Mutating a nanobody against an endoribonuclease L-PSP family protein

The target is an endoribonuclease L-PSP family protein from Asticcacaulis biprosthecium.

Target sequence: MLFVSGQVPQEGDVIPPDYEGQYRLAWKNVERQLHAAGMSFDNLVKATIYLSDRSLIAQSKGLRASILGERTPAITIVIVGIYDERWLLEIEAVAAA

Starting nanobody, numbered sequentially along the chain: EVQLVESGGGLVQPGGSLRLSCAASGRTDGIYASGWYRQAPGKGRELVAGIYLKDGSTGYADSVKGRFTISRDNAKNTLYLQMNSLRPEDTAVYYCAFYERYREGGDLIIYGYWGQGTLVTVSS

Folding the sequences together gives this model.
């Protein structure tokens, strides 16, 4: 069982200014953690997506499917304050081999 | 409404330099971040460099770090990209983008304004 701590939409110095860019980068960072443990999105069983604002739900339309494809992990979306105002989302996950 | 006009693209030899400019007009008081993106033929658009306007913090893609510098002139409302040590793989159409962030009826809106693009060709 792998527990992936919250992944933020940043790579080095780079934070995409657009929501889609941040969404894709946060998921890419989740994937990197899975790969480091010899897993992939096929092993994903649960993800919690923390959004900084409720209106970002509508702006997420189609993005999750474009990343996860046919995979159906359990998804929870929570609206919270995230401690860096530049980050629009954060993703934590659980995977099992 | 924000309108963006890029300039400064052109043909340059490997190792050369170019400075791109992005002149913004209209209301820019809601802009929180801006940046330069590029799109090479047959490839997706990628973020090259970004700047957050409140604190001036900058970020660069690894492929350009140390060679490119993003900056802005607040008085002229202009964003710059200084490109040094250019390589053939830097050949692309370069776009500037300004992102505003505001609330409308309680909803957070994140909206991007884009320029038309300026072509940079790095070739012998």
């Amino acid at each position: 069982m792998l527990f992936v701590s919250g992944q933020v939409p940043q790579e080095g110095d780079v934070i995409p200014p657009d929501y889609e860019g941040q969404y894709r980068l946060a998921w890419k960072n989740v994937e990197r953690q899975l790969h480091a443990a010899g897993m992939s999105f096929d092993n994903l069983v649960k993800a919690t997506i923390y959004l900084s604002d409720r209106s970002l739900i509508a702006q997420s339309k189609g993005l999750r499917a474009s990343i996860l494809g046919e995979r159906t992990p359990a998804i929870t979306i929570v609206i919270v304050g995230i401690y860096d105002e530049r980050w629009l989302l954060e993703i934590e996950a659980v995977a099992a081999a | 409404e924000v309108q963006l006009v890029e300039s400064g693209g052109g043909l340059v030899q490997p190792g050369g330099s170019l400075r791109l400019s992005c002149a913004a007009s209209g209301r820019t008081d809601g802009i929180y971040a801006s940046g330069w993106y590029r799109q090479a033929p047959g490839k997706g658009r990628e973020l090259v460099a970004g700047i957050y306007l409140k604190d001036g913090s900058t970020g660069y893609a690894d492929s350009v770090k140390g060679r490119f510098t993003i900056s802005r002139d607040n008085a002229k409302n202009t964003l710059y990209l200084q490109m040094n040590s250019l390589r053939p793989e830097d050949t692309a159409v370069y776009y500037c983008a300004f992102y505003e962030r505001y609330r409308e009826g309680g909803d957070l809106i994140i909206y991007g304004y884009w320029g038309q693009g300026t072509l940079v060709t790095v070739s012998s």

Nothing here is measured in a lab: every structure and every effect is a computer prediction.

What happens if the nanobody goes from L to T at position 108, in CDR3? Result: predicted affinity falls sharply. In the parent, the best design so far, L108 rests against the target's D53 while its backbone hydrogen bonds to the target's S55 and Q59. With threonine, the model finds no convincing way to dock the nanobody. A shorter, polar side chain that branches close to the backbone may both cover less surface and disturb those bonds.

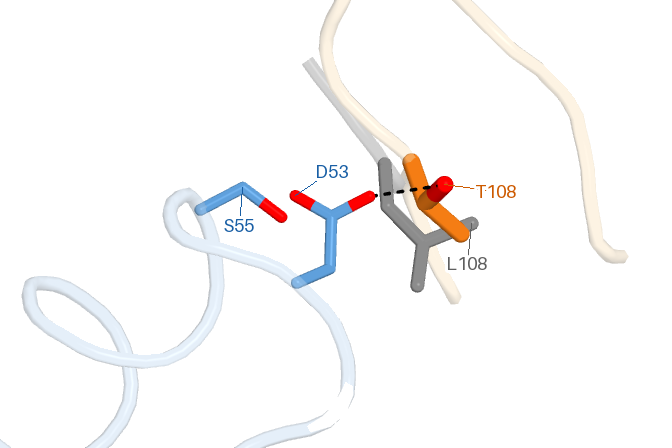
L to T at position 108 near target D53 and S55, with the old side chain in gray, the new one in orange and target residues in blue. Dashes in these pictures mark polar contacts in a single prediction; some don't hold up in repeat predictions, and the text doesn't count them.

How about I to P at position 110, also in CDR3? Result: the mutation is expected to hurt badly. The parent's I110 makes a hydrophobic contact with the target's L88, whereas the variant has no reliable placement. Proline reaches less far and constrains the backbone, either of which could spoil that fit.

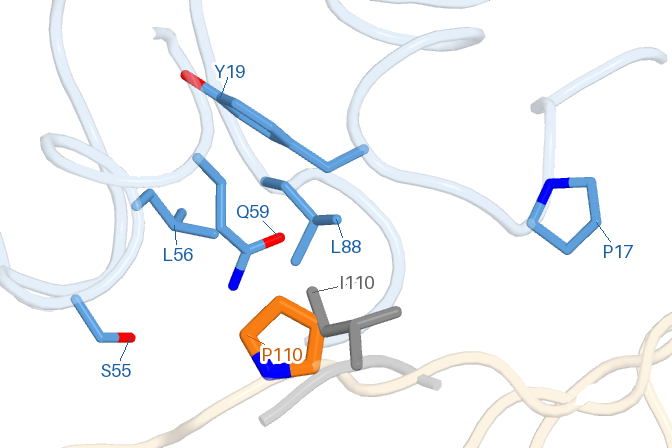
I to P at position 110, with target residues including P17, L56 and L88.

What about Y to L at position 32, in CDR1, together with Y to T at position 99, in CDR3? Result: the predicted effect is strongly negative. The nanobody's Y32 hydrogen bonds to the backbone of target P17, and its Y99 lies against target P17 and D18. Without them the binding position becomes uncertain. Aromatic rings are good partners for proline, so removing both may strip this target loop of its support, though the blame cannot be divided.

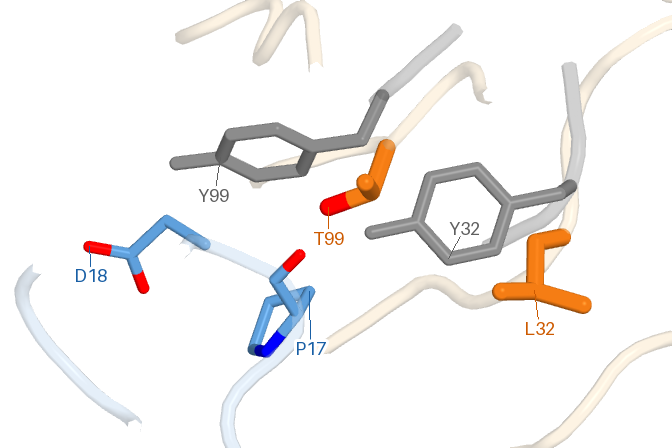
Y to L at position 32 and Y to T at position 99, beside target P17 and D18.

The next step pairs Y to F at position 32 with G to N at position 59, in CDR2. What does that do? Result: predicted affinity falls, and no trustworthy complex emerges. Phenylalanine keeps the ring at 32 but lacks the hydroxyl suited to bonding with the target's P17 backbone. The nanobody's G59 only grazes target D13 and V14, and asparagine may crowd them. Either mutation could be responsible.

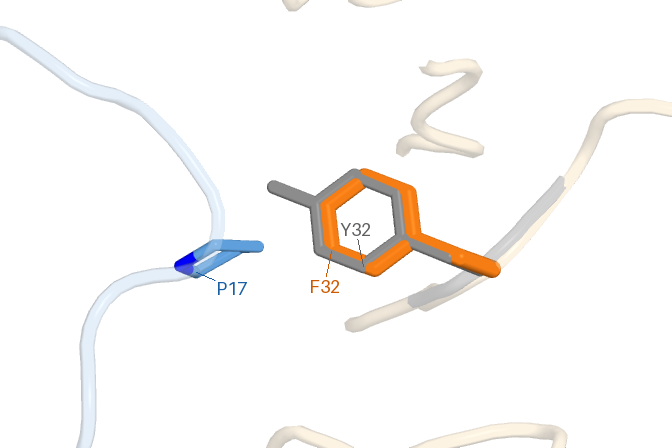
Y to F at position 32 near target P17, overlaid on the parent's pose.

What does I to L at position 110 do? Result: it is expected to hurt a great deal. The parent's contact with target L88 gives way to an unresolved binding mode, although leucine matches isoleucine in size and is similarly greasy. Taken with the proline variant, this suggests that the position depends on isoleucine's particular branched shape.

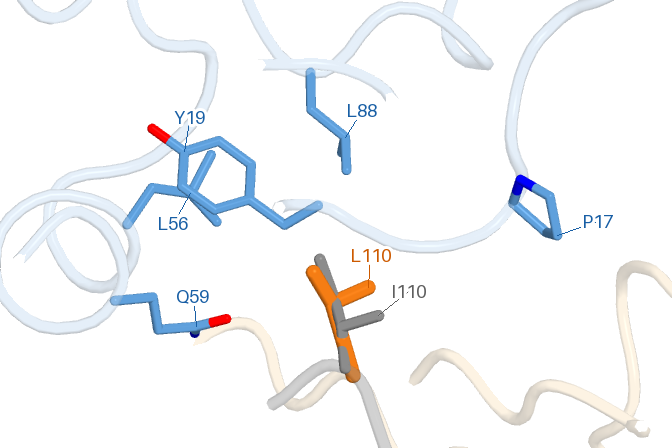
I to L at position 110, with target residues including P17, L56 and L88.

And Y to V at position 52, in CDR2? Result: the predicted effect is negative. The parent's Y52 lies against the target's I15 and R86, and the valine variant cannot be placed with confidence. A broad ring can cover both a hydrophobic side chain and part of an arginine, while valine is probably too short to do so.

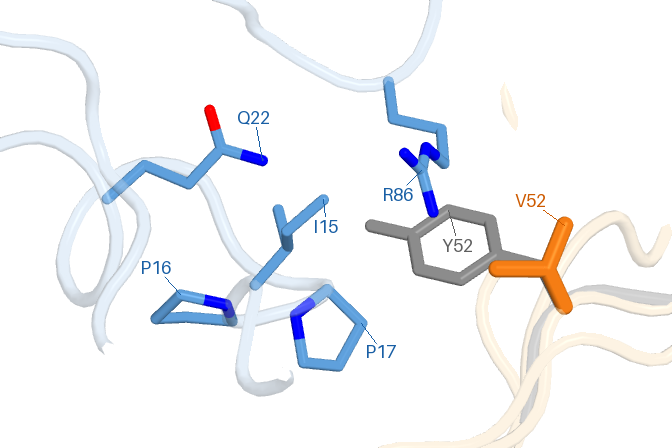
Y to V at position 52, overlaid on the parent's pose near target I15, P16, P17 and R86.

How does L to F at position 108 fare? Result: predicted affinity drops, though less steeply than with threonine. Leucine's fit against target D53 and its backbone bonds to target S55 and Q59 are replaced by a doubtful docking. Phenylalanine is hydrophobic too, but its rigid ring may be too bulky to let the backbone sit as before.

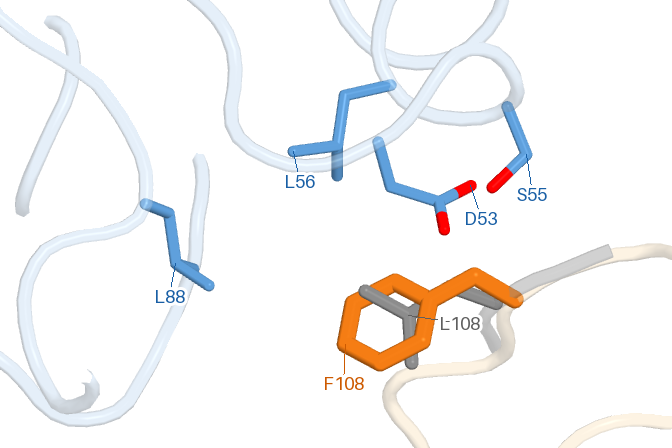
L to F at position 108, with target D53, S55, L56 and L88.

What if S to D at position 57, in CDR2, comes with Y to F at position 99? Result: the pair is expected to hurt. In the parent, S57 hydrogen bonds to target R86 and Y99 leans on target P17 and D18. Aspartate could in principle pair with the arginine, but no dependable complex appears. The extra negative charge may suit this acid-rich part of the target poorly, or the hydroxyl at 99 may matter.

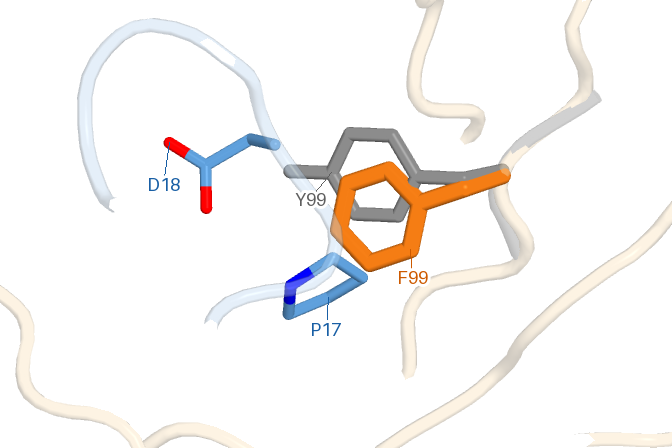
Y to F at position 99, overlaid on the parent's pose beside target P17 and D18.

What comes of Y to R at position 52 plus G to Y at position 59? Result: predicted affinity falls, with no clear docking position. The ring that covers target I15 and R86 becomes a positive side chain, which the target's arginine may repel. Meanwhile a large ring replaces the glycine that skims target D13 and V14. This step cannot separate the two effects.

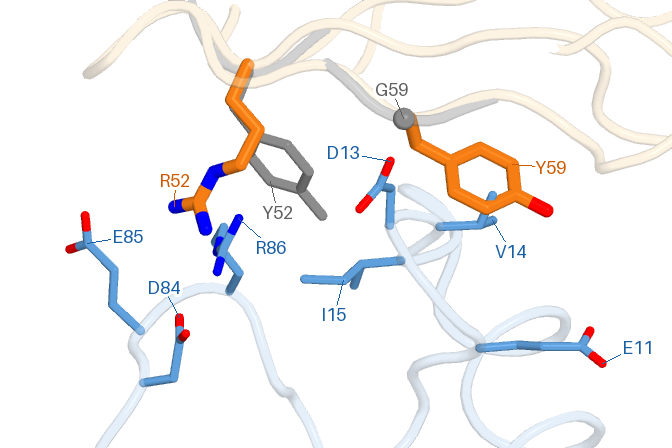
Y to R at position 52 and G to Y at position 59, overlaid on the parent's pose near target D13, V14, I15 and R86.

How about S to Y at position 57 with D to T at position 107, in CDR3? Result: predicted affinity rises, and this variant becomes the parent. Where serine hydrogen bonds to target R86, tyrosine reaches across target D13, I15 and R86 and hydrogen bonds to the target's Q10 and D13 backbone. The nanobody's D55 also gains a salt bridge to R86. At 107, threonine touches target S55 just as aspartate does. The new contacts point toward the tyrosine, but shedding a negative charge at 107 could also contribute, and neither mutation is tested alone.

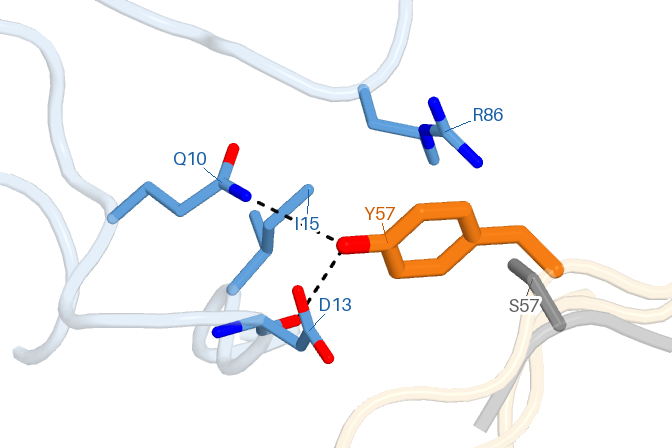
S to Y at position 57, with target Q10, D13, I15 and R86.

On this parent, what does Y to E at position 99 do? Result: the predicted effect is severely negative. The ring against target P17 and D18 is gone, and the model cannot settle on a complex. Glutamate offers the proline no flat face and probably repels the aspartate.

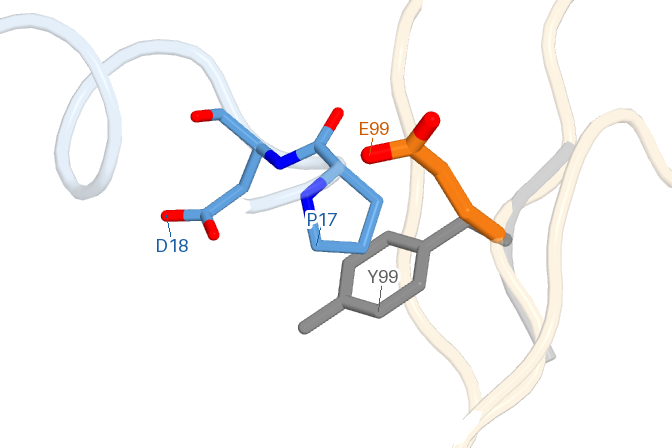
Y to E at position 99, overlaid on the parent's pose beside target P17 and D18.

What about Y to E at position 52 along with Y to V at position 57? Result: predicted affinity plunges. In the parent, both rings lie against target I15 and R86. Y52 also hydrogen bonds to the target backbone at I15 and P16, and Y57 to target Q10 and the D13 backbone. The variant has no credible placement, plausibly because neither replacement can supply an aromatic surface over this patch.

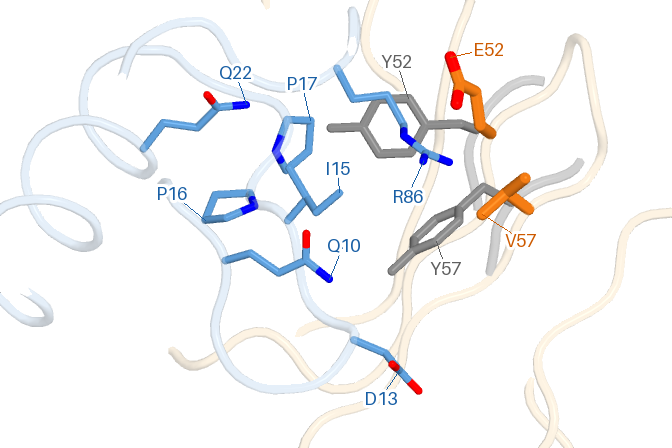
Y to E at position 52 and Y to V at position 57, overlaid on the parent's pose near target Q10, D13, I15, P16 and R86.

And Y to F at position 52? Result: the mutation is expected to help, and it is carried forward. Phenylalanine gives up the hydrogen bonds to the backbone of target I15 and P16 but stays against target I15 and R86, while the nanobody's A33 gains contact with target P17. The ring therefore seems to be what counts. A partly buried hydroxyl can cost more in lost water contacts than its bonds repay, and removing it may let the surfaces sit closer.

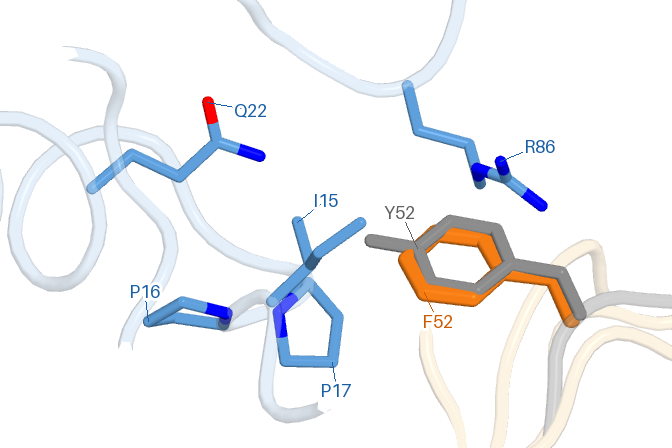
Y to F at position 52, with target I15, P16, P17, Q22 and R86.

What happens with S to M at position 34, in CDR1, and Y to K at position 111, in CDR3? Result: the predicted effect is positive, and both mutations join the parent. Neither position touches the target consistently, before or after, although the nanobody's F52 now also meets target P17. A subtle reshaping of the loops is possible, but the contacts do not really explain the gain or show which mutation provides it.

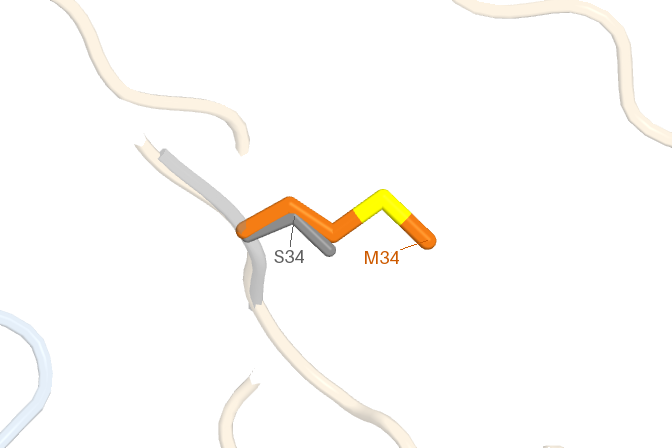
S to M at position 34, with no target residue close enough to be drawn.

What do E to S at position 100 and E to I at position 104 do together? Result: predicted affinity stays about the same, so the parent is kept. These CDR3 positions have no lasting contact with the target in either design, which may be why their charges appear dispensable.

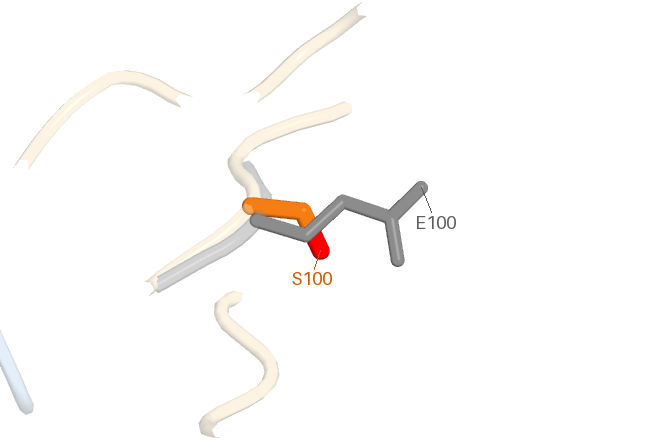
E to S at position 100, with no target residue near enough to show.

And E to I at position 104 alone? Result: the predicted effect is neutral, and the mutation is not kept. Neither side chain engages the target steadily. Alongside the previous step, this suggests that the mutations at 100 and 104 each matter little, rather than canceling each other out.

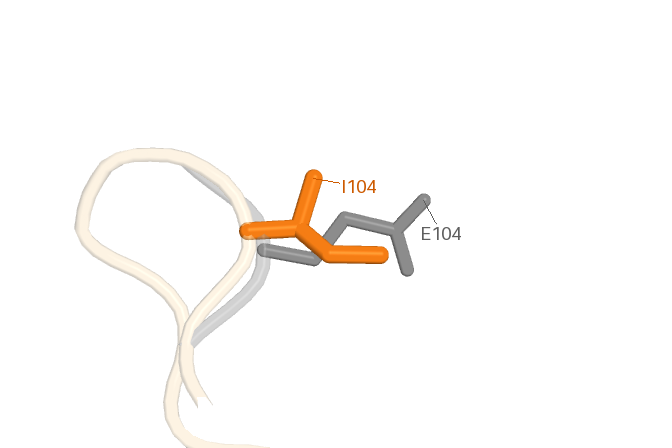
E to I at position 104, with no target residue within drawing range.

How does L to P at position 108 turn out? Result: it is expected to hurt heavily. The parent's leucine still touches target D53 and bonds through its backbone to target S55 and Q59, but the proline variant docks unreliably. Proline has no backbone NH to donate and restricts the loop's shape. With threonine and phenylalanine, it suggests that side chain fit and backbone geometry both matter here.

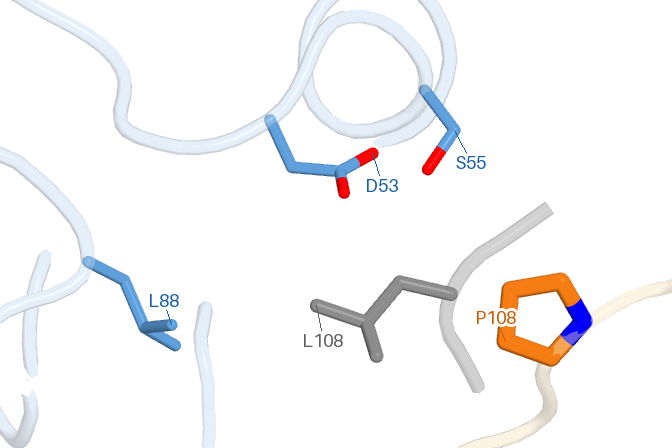
L to P at position 108, overlaid on the parent's pose near target D53, S55 and L88.

What does G to Y at position 59 do by itself? Result: predicted affinity falls, and the parent stays. Where glycine only brushes target D13 and V14, tyrosine presses against them and hydrogen bonds to the target's I15 backbone. However, the nanobody's A33 loses its contact with target P17, and its Y57 loses the bond to target Q10. The added bulk seems to push the partners out of a better alignment, which could also apply to the earlier variants that enlarge this position.

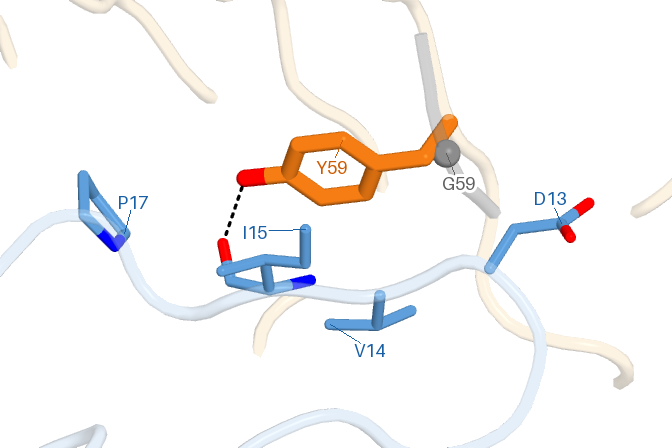
G to Y at position 59, with target D13, V14, I15 and P17.

The best design carries S to M at position 34, Y to F at 52, S to Y at 57, D to T at 107 and Y to K at 111. Its interface is modelled with confidence, and its predicted affinity is far above that of the start.

Final nanobody: EVQLVESGGGLVQPGGSLRLSCAASGRTDGIYAMGWYRQAPGKGRELVAGIFLKDGYTGYADSVKGRFTISRDNAKNTLYLQMNSLRPEDTAVYYCAFYERYREGGTLIIKGYWGQGTLVTVSS

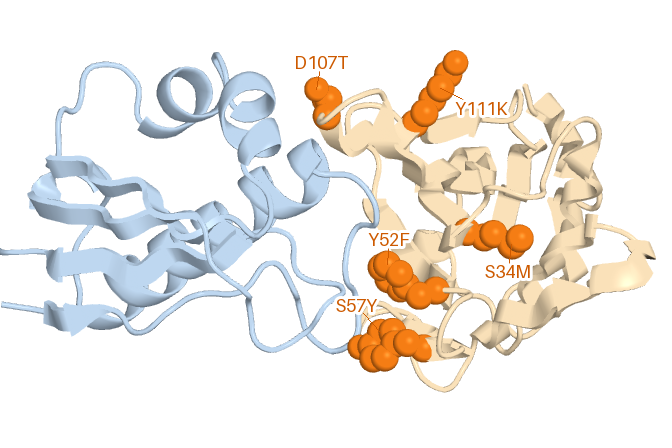
The whole final complex, with the target in pale blue, the nanobody in pale orange and side chains that differ from the start as orange spheres.

What does this target want from a binder? The predictions favor aromatic cover for the target's loop from Q10 to D18 and the neighboring R86. That means phenylalanine at nanobody position 52, against target I15, P17 and R86, and tyrosine at 57, whose hydroxyl can reach polar partners. The nanobody's Y32 and Y99 are best kept around target P17, supported by its A33, while its framework L47 meets target V14 and P16. Salt bridges complete the modelled interface, joining nanobody K54, D55, K65 and R103 to target E85, R86, D13 and D53, respectively.

In CDR3, the predictions favor exact aliphatic shapes: leucine at 108, with its backbone free to bond to target S55 and Q59, and isoleucine at 110 against target L88. T107, M34 and K111 belong to favorable pairs without having been tested singly, and positions 100 and 104 look tolerant. The mutations to avoid are proline or even similar hydrophobic substitutes at 108 and 110, small or charged replacements for the rings at 52 and 99, and extra bulk at 59, where new contacts are predicted to cost more than they bring.